Nanobody substitutions at a strand surface of a DUF5655 protein

The site on this DUF5655 domain-containing protein from Bacteroidota mixes exposed hydrophobic side chains with polar groups, lysines and an arginine. A binder has to cover the greasy parts of these strands while compensating the polar groups for the water it displaces. All structures and binding effects here are computed, and none has been measured.

Target sequence: MWTCPSCNRTFRNTNQMHTCKKVDMESFFLRRPPHFRGLYELIKKKTEMFGDFREEAVPPDVVFFKTKSTFLAVKIKKKWIDIQFFLDHLEDVPPVKKHLQTSKRRIAHLVSVDCEEDIDRQLMDWIKASYELISGA

Starting nanobody: QVQLVESGGGLVQAGDSLRLSCAASGRTFSIFWMGWFRQAPGKERERVASIFIEDGSTDYADSVKGRFTISRDNAKRTLYLQMNTLKPEDTAVYYCAALDWNFNFYWGQGTQVTVSS

The two are predicted to dock like this:
Amino acid sequence: MWTCPSCNRTFRNTNQMHTCKKVDMESFFLRRPPHFRGLYELIKKKTEMFGDFREEAVPPDVVFFKTKSTFLAVKIKKKWIDIQFFLDHLEDVPPVKKHLQTSKRRIAHLVSVDCEEDIDRQLMDWIKASYELISGA
Amino acid sequence: QVQLVESGGGLVQAGDSLRLSCAASGRTFSIFWMGWFRQAPGKERERVASIFIEDGSTDYADSVKGRFTISRDNAKRTLYLQMNTLKPEDTAVYYCAALDWNFNFYWGQGTQVTVSS
Repeated sequence: MWTCPSCNRTFRNTNQMHTCKKVDMESFFLRRPPHFRGLYELIKKKTEMFGDFREEAVPPDVVFFKTKSTFLAVKIKKKWIDIQFFLDHLEDVPPVKKHLQTSKRRIAHLVSVDCEEDIDRQLMDWIKASYELISGA
Repeated sequence: QVQLVESGGGLVQAGDSLRLSCAASGRTFSIFWMGWFRQAPGKERERVASIFIEDGSTDYADSVKGRFTISRDNAKRTLYLQMNTLKPEDTAVYYCAALDWNFNFYWGQGTQVTVSS
């Protein structure tokens, strides 16, 4: 565990690559259920345990988590949070809402969450697999 | 809100080369993937080549691997397909496609490629 001296956030690896500047996301959560910020922070905290990545917030409502490229897209919608990730195989099972075969070895998947229980071991395993696939780890 | 316009198709002889272009316009900032598809008469539309915008990762159908090259000019927002060593079985309408982070799929109008023997 390493705490960045500039932004005071904690990461798995010493000098872990991250977006050190605070991302202004206040408008993303405007007119959203109050607990959505907590859901976002929980996803981010758990994802930070996998290794280095950069966070890029794009108004009005999407945050990209990146290594070489985006491994996770997080959209803060009115009634749920959409989470998009890549797997090298198809997972056509609940809670996967949509999938698209973008290449032989990258299949885009979409899951929606609206409570902490939706951020379960299965979802975090999928996000970890996307991280490893996109990072080449 | 994304428009794709293909060009560069035509009639050529077996062994010739062609370069297809696809100009993208509109709200292209959210596009993360682009590709070329083709549809021969009486056959289903098939993916030919694709590219991920962020890392340049490419994928090719086995039937065109080694002969076709997909590339992109980010400054011109243009996708290319260089088609070398063309065969009669490459005859098809070729379509440009794009995918955004909202799972919206966009298609161009298509450009005809005809390869005579």

Numbering runs sequentially along each chain, without an antibody scheme. Residues belong to the nanobody unless I assign them to the target. Each candidate is compared with the parent sequence, the best design up to that point.

We begin with G56D, at a CDR2 glycine with no lasting target contact. Binding under G56D is predicted to be improved, and it enters the parent sequence. D56 hydrogen-bonds to target N13 and I53 reaches target M17, while D55 leaves target S69. The added polar contact plausibly helps.

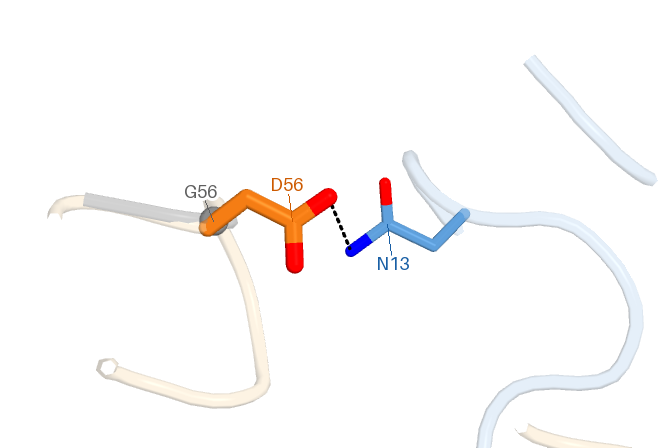
G56D near target N13, with the old residue overlaid in gray, the new one in orange and the target in blue. Here and below, any dashes link polar atoms that lie close in one sampled model; some don't hold up in repeat predictions, and the text doesn't count them.

F52L/D55E/S57R also alters CDR2, where F52 lies against target F86, T102 and R106, D55 touches target R12 and pairs with target R106, and S57 grazes that same R106. The variant probably binds much less strongly and is dropped. L52 keeps its partners and E55 the salt bridge, but R57 brings positive charge against target R106. Repulsion may contribute, though the three effects are entangled.

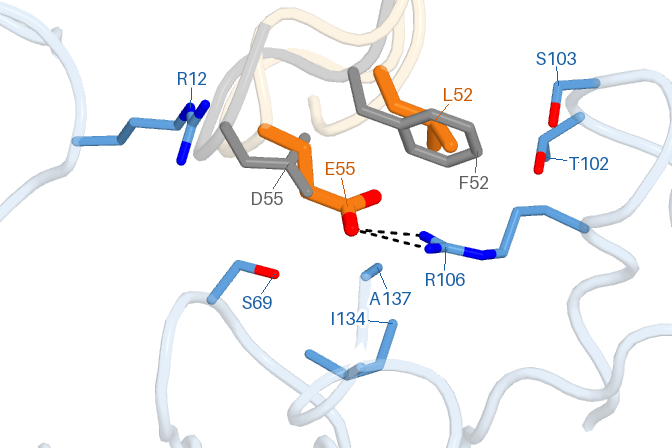
F52L and D55E with target R12, S69, T102 and R106.

D55E alone lengthens the acid lying between target R12 and R106. This variant shows poorer predicted binding and is set aside. The salt bridge survives, but packing against target R12 goes, as does the contact of I53 with target M17. The extra methylene seems to fit less well in this background.

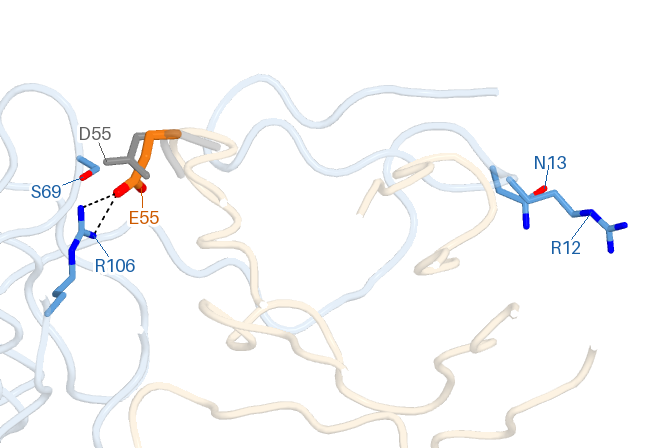
D55E with target R12, N13, S69 and R106.

F32Y/D55E/F105L combines that substitution with changes at F32 in CDR1, which rests on target F86, and F105 in CDR3, which rests on target L100. Computed affinity goes up, and all three join the parent sequence. Y32 keeps its packing and adds a hydrogen bond to target Q84, E55 meets target S69 and R106, and L105 still covers target L100. The new hydroxyl is an attractive explanation, given that D55E alone was unfavorable, but its effect cannot be separated from that of F105L.

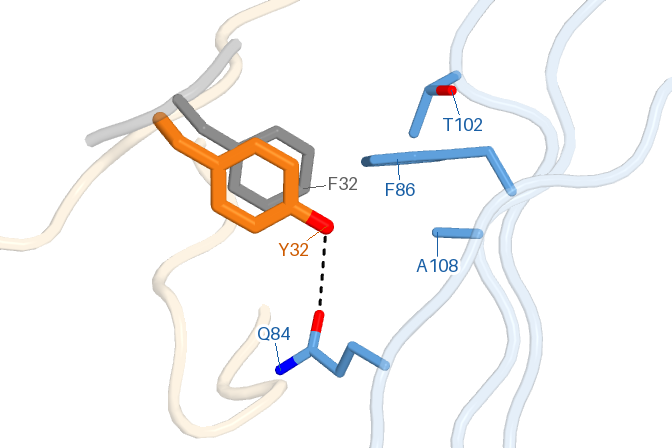
F32Y with target Q84, F86, T102 and A108.

D59L replaces a CDR2 aspartate that lies against target S103 and K104 and hydrogen-bonds to the lysine's backbone. Modelled binding is severely impaired, so D59 stays. Leucine touches only target K104 and cannot make that bond, and the bonds from S50 and Y60 to the target also disappear. A hydrocarbon side chain apparently unsettles this whole polar patch.

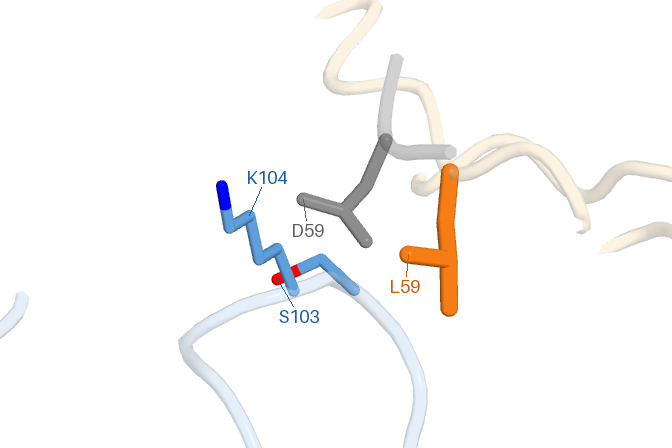
D59L beside target S103 and K104.

F52W enlarges the ring that contacts target F86, T102 and R106. The variant is expected to bind about as strongly, and the parent sequence keeps F52. Tryptophan holds on to target F86 and R106 but loses target T102, suggesting that a larger aromatic fits without adding anything useful.

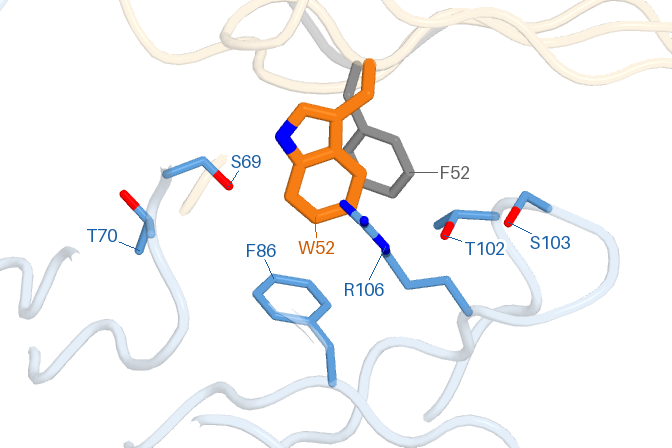
F52W with target F86, T102 and R106.

S50G/D100I removes a CDR2 hydroxyl bonded to the backbone of target T102 and a CDR3 acid that only brushes target Q84. It shows much poorer predicted binding and is discarded. Neither new residue holds a contact, and hydrogen bonds from Y60, W101 and N102 to the target are lost. Either substitution might disturb the support for these neighbors.

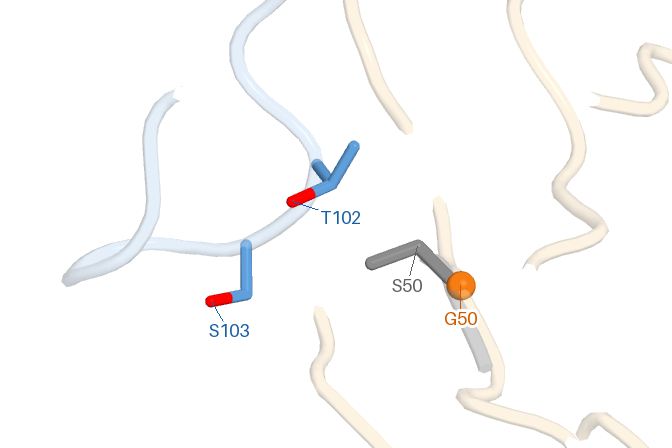
S50G beside target T102 and S103.

F52L, now alone, puts a branched side chain in place of the ring against target F86, T102 and R106. Predicted affinity goes down sharply, and F52 remains. Leucine here reaches only target R106. Since tryptophan is tolerated and both leucine-bearing candidates fare badly, a broad aromatic face probably suits the target's phenyl and guanidinium groups.

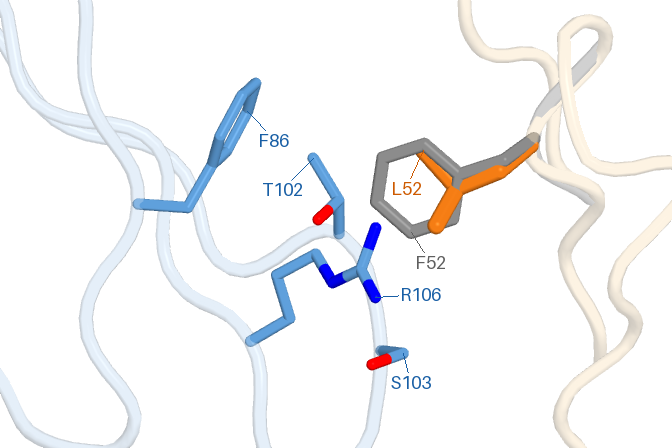
F52L with target F86, T102, S103 and R106.

S50A/E54D/W101H spans CDR2 and CDR3. S50 bonds to target T102, E54 pairs with target K66 and bonds to target T70, and W101 spreads over target F64, T70, A73, Q84 and F86. Binding is predicted to be greatly impaired, and the candidate is dropped. The modelled complex is too uncertain to read contacts from. Shorter reach and a smaller ring are possible causes, but neither is isolated.

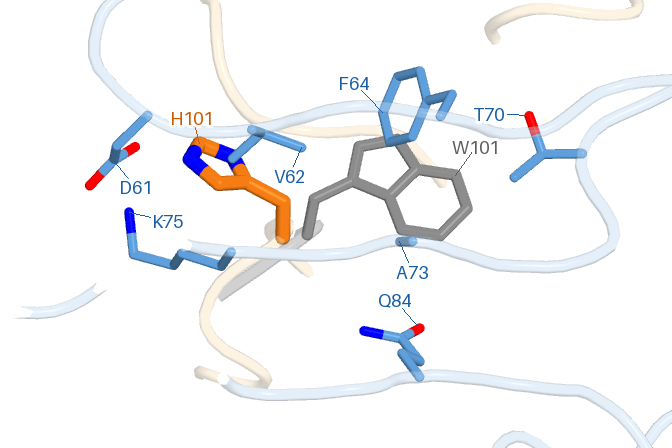
W101H with target F64, T70, A73 and Q84.

F29S/I53L changes a CDR1 and a CDR2 residue, neither in stable contact with the target in the parent sequence. The variant probably binds more strongly, and both substitutions are carried forward. S29 and L53 make no lasting contact either, so the interface does not explain the predicted gain.

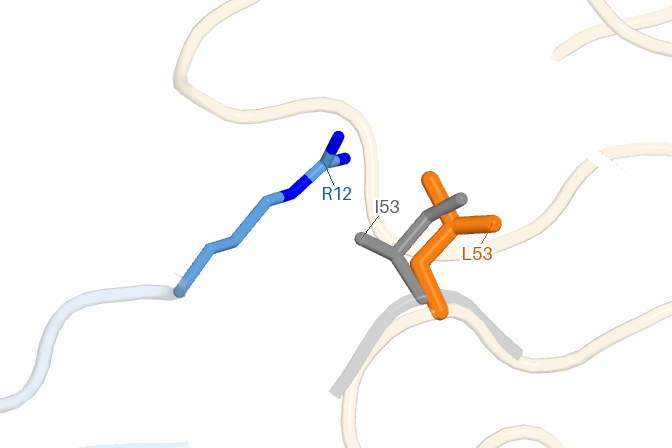
I53L near target R12.

D59N neutralizes the aspartate beside target S103 and K104 while keeping its shape. It shows poorer computed binding and is not kept. Asparagine preserves both the packing and the backbone hydrogen bond, which may be why it costs less than leucine. The remaining loss suggests that negative charge near target K104 matters too.

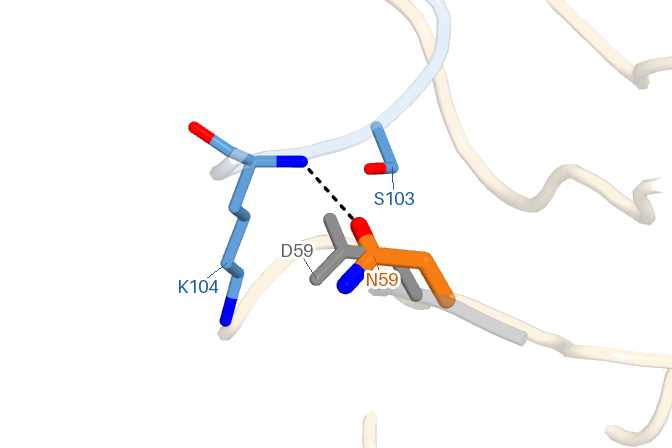
D59N beside target S103 and K104.

E55T/F103V replaces the acid paired with target R106 and a CDR3 ring nestled among target Q84, K98, H99, L100, A108, H109 and L110. Modelled affinity goes down steeply, leaving the parent sequence unchanged. T55 loses the salt bridge and just skims target S69, while V103 reaches only target Q84, K98 and H99. Lost charge pairing and poorer filling could both contribute.

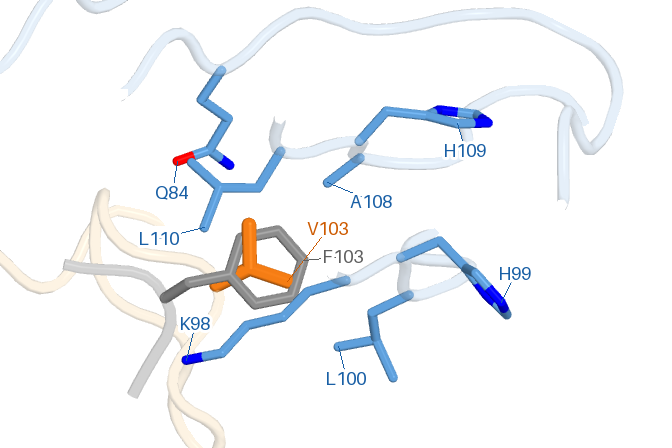
F103V with target Q84, K98, L100, A108 and L110.

N102I/F103N/L105I changes that same ring along with N102, which hydrogen-bonds to target K75, and L105, which touches target L100. Predicted binding is heavily impaired, and none is retained. I102 touches target K75 without bonding, and I105 contacts target K98 and L100. N103 bonds to target Q84 and K98 but gives up much of the ring's packing. The new polar contacts seem insufficient to repay the combined losses.

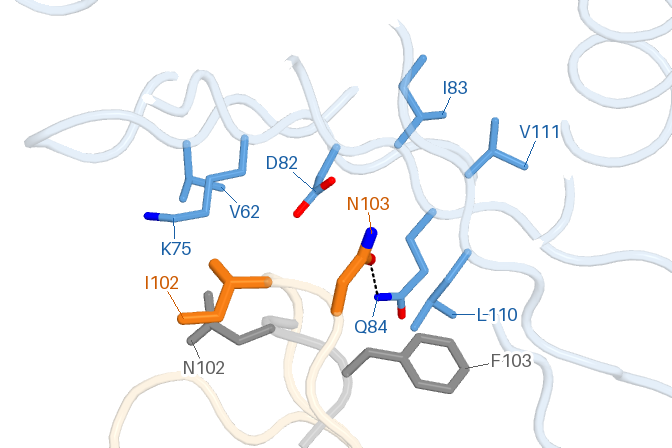
F103N and N102I with target K75, D82, Q84 and L110.

E54G/S57Y/D59E alters the glutamate held by target K66 and T70, the serine at the edge of target R106, and the aspartate at target K104. The variant is expected to bind far less strongly and is set aside. Y57 leans on target R106 and E59 keeps the aspartate's contacts, but G54 loses hold of the target. That loss is the likeliest cause, although E54G is never tested alone.

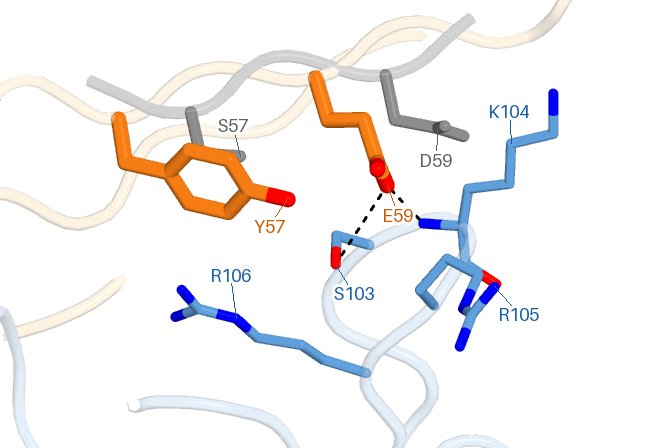
D59E and S57Y with target S103, K104, R105 and R106.

L53G/D59G/D100Q replaces a leucine with no stable contact, the aspartate bonded to target K104, and the aspartate that grazes target Q84. It shows far poorer predicted binding and is discarded. No reliable binding geometry emerges. Losing D59 would fit the earlier results, and the added glycines may also loosen CDR2.

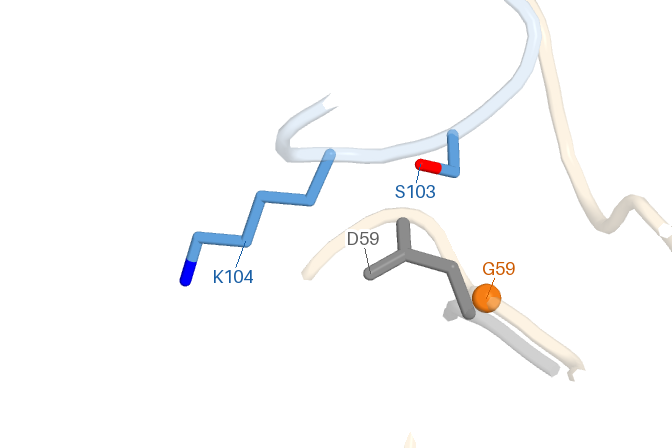
D59G beside target S103 and K104.

The best design overall carries F29S/F32Y/I53L/D55E/G56D/F105L. It has a confidently modelled interface and is predicted to bind far better than the starting nanobody.

Final sequence: QVQLVESGGGLVQAGDSLRLSCAASGRTSSIYWMGWFRQAPGKERERVASIFLEEDSTDYADSVKGRFTISRDNAKRTLYLQMNTLKPEDTAVYYCAALDWNFNLYWGQGTQVTVSS

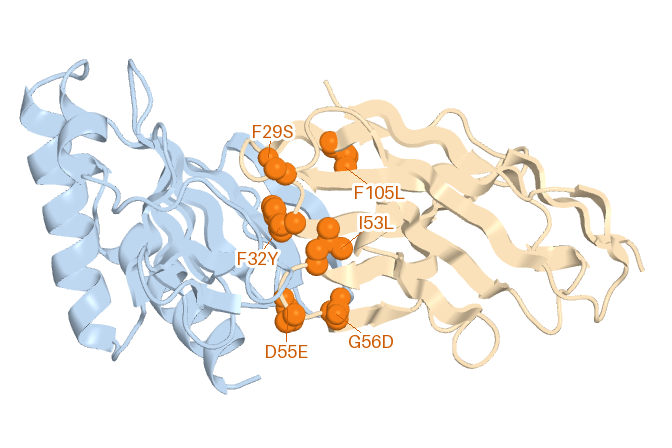
The final complex, with the target pale blue, the nanobody pale orange and the substituted side chains as orange spheres.

The predictions favor aromatic side chains over this target's strands: phenylalanine or tryptophan at 52 against target F86 and R106, W101 over target F64 and F86, and F103 between target L100 and L110. The evidence is direct at 52, whereas 101 and 103 change only alongside other positions. Around these rings, they favor acids facing the target's basic residues, with E54 at target K66, an acid at 55 by target R106, and D59 beside target K104. Hydrogen bonds complete the modelled interface, from W33 and S50 to the backbone of target T102, Y32 to target Q84, and N102 to target K75. Aspartate is also preferred to glycine at 56.

The clearest things to avoid are leucine at 52 and a neutral or hydrophobic residue at 59. More tentatively, the predictions argue against shrinking 54, 101 or 103, removing the hydroxyl at 50, or placing positive charge at 57 next to target R106.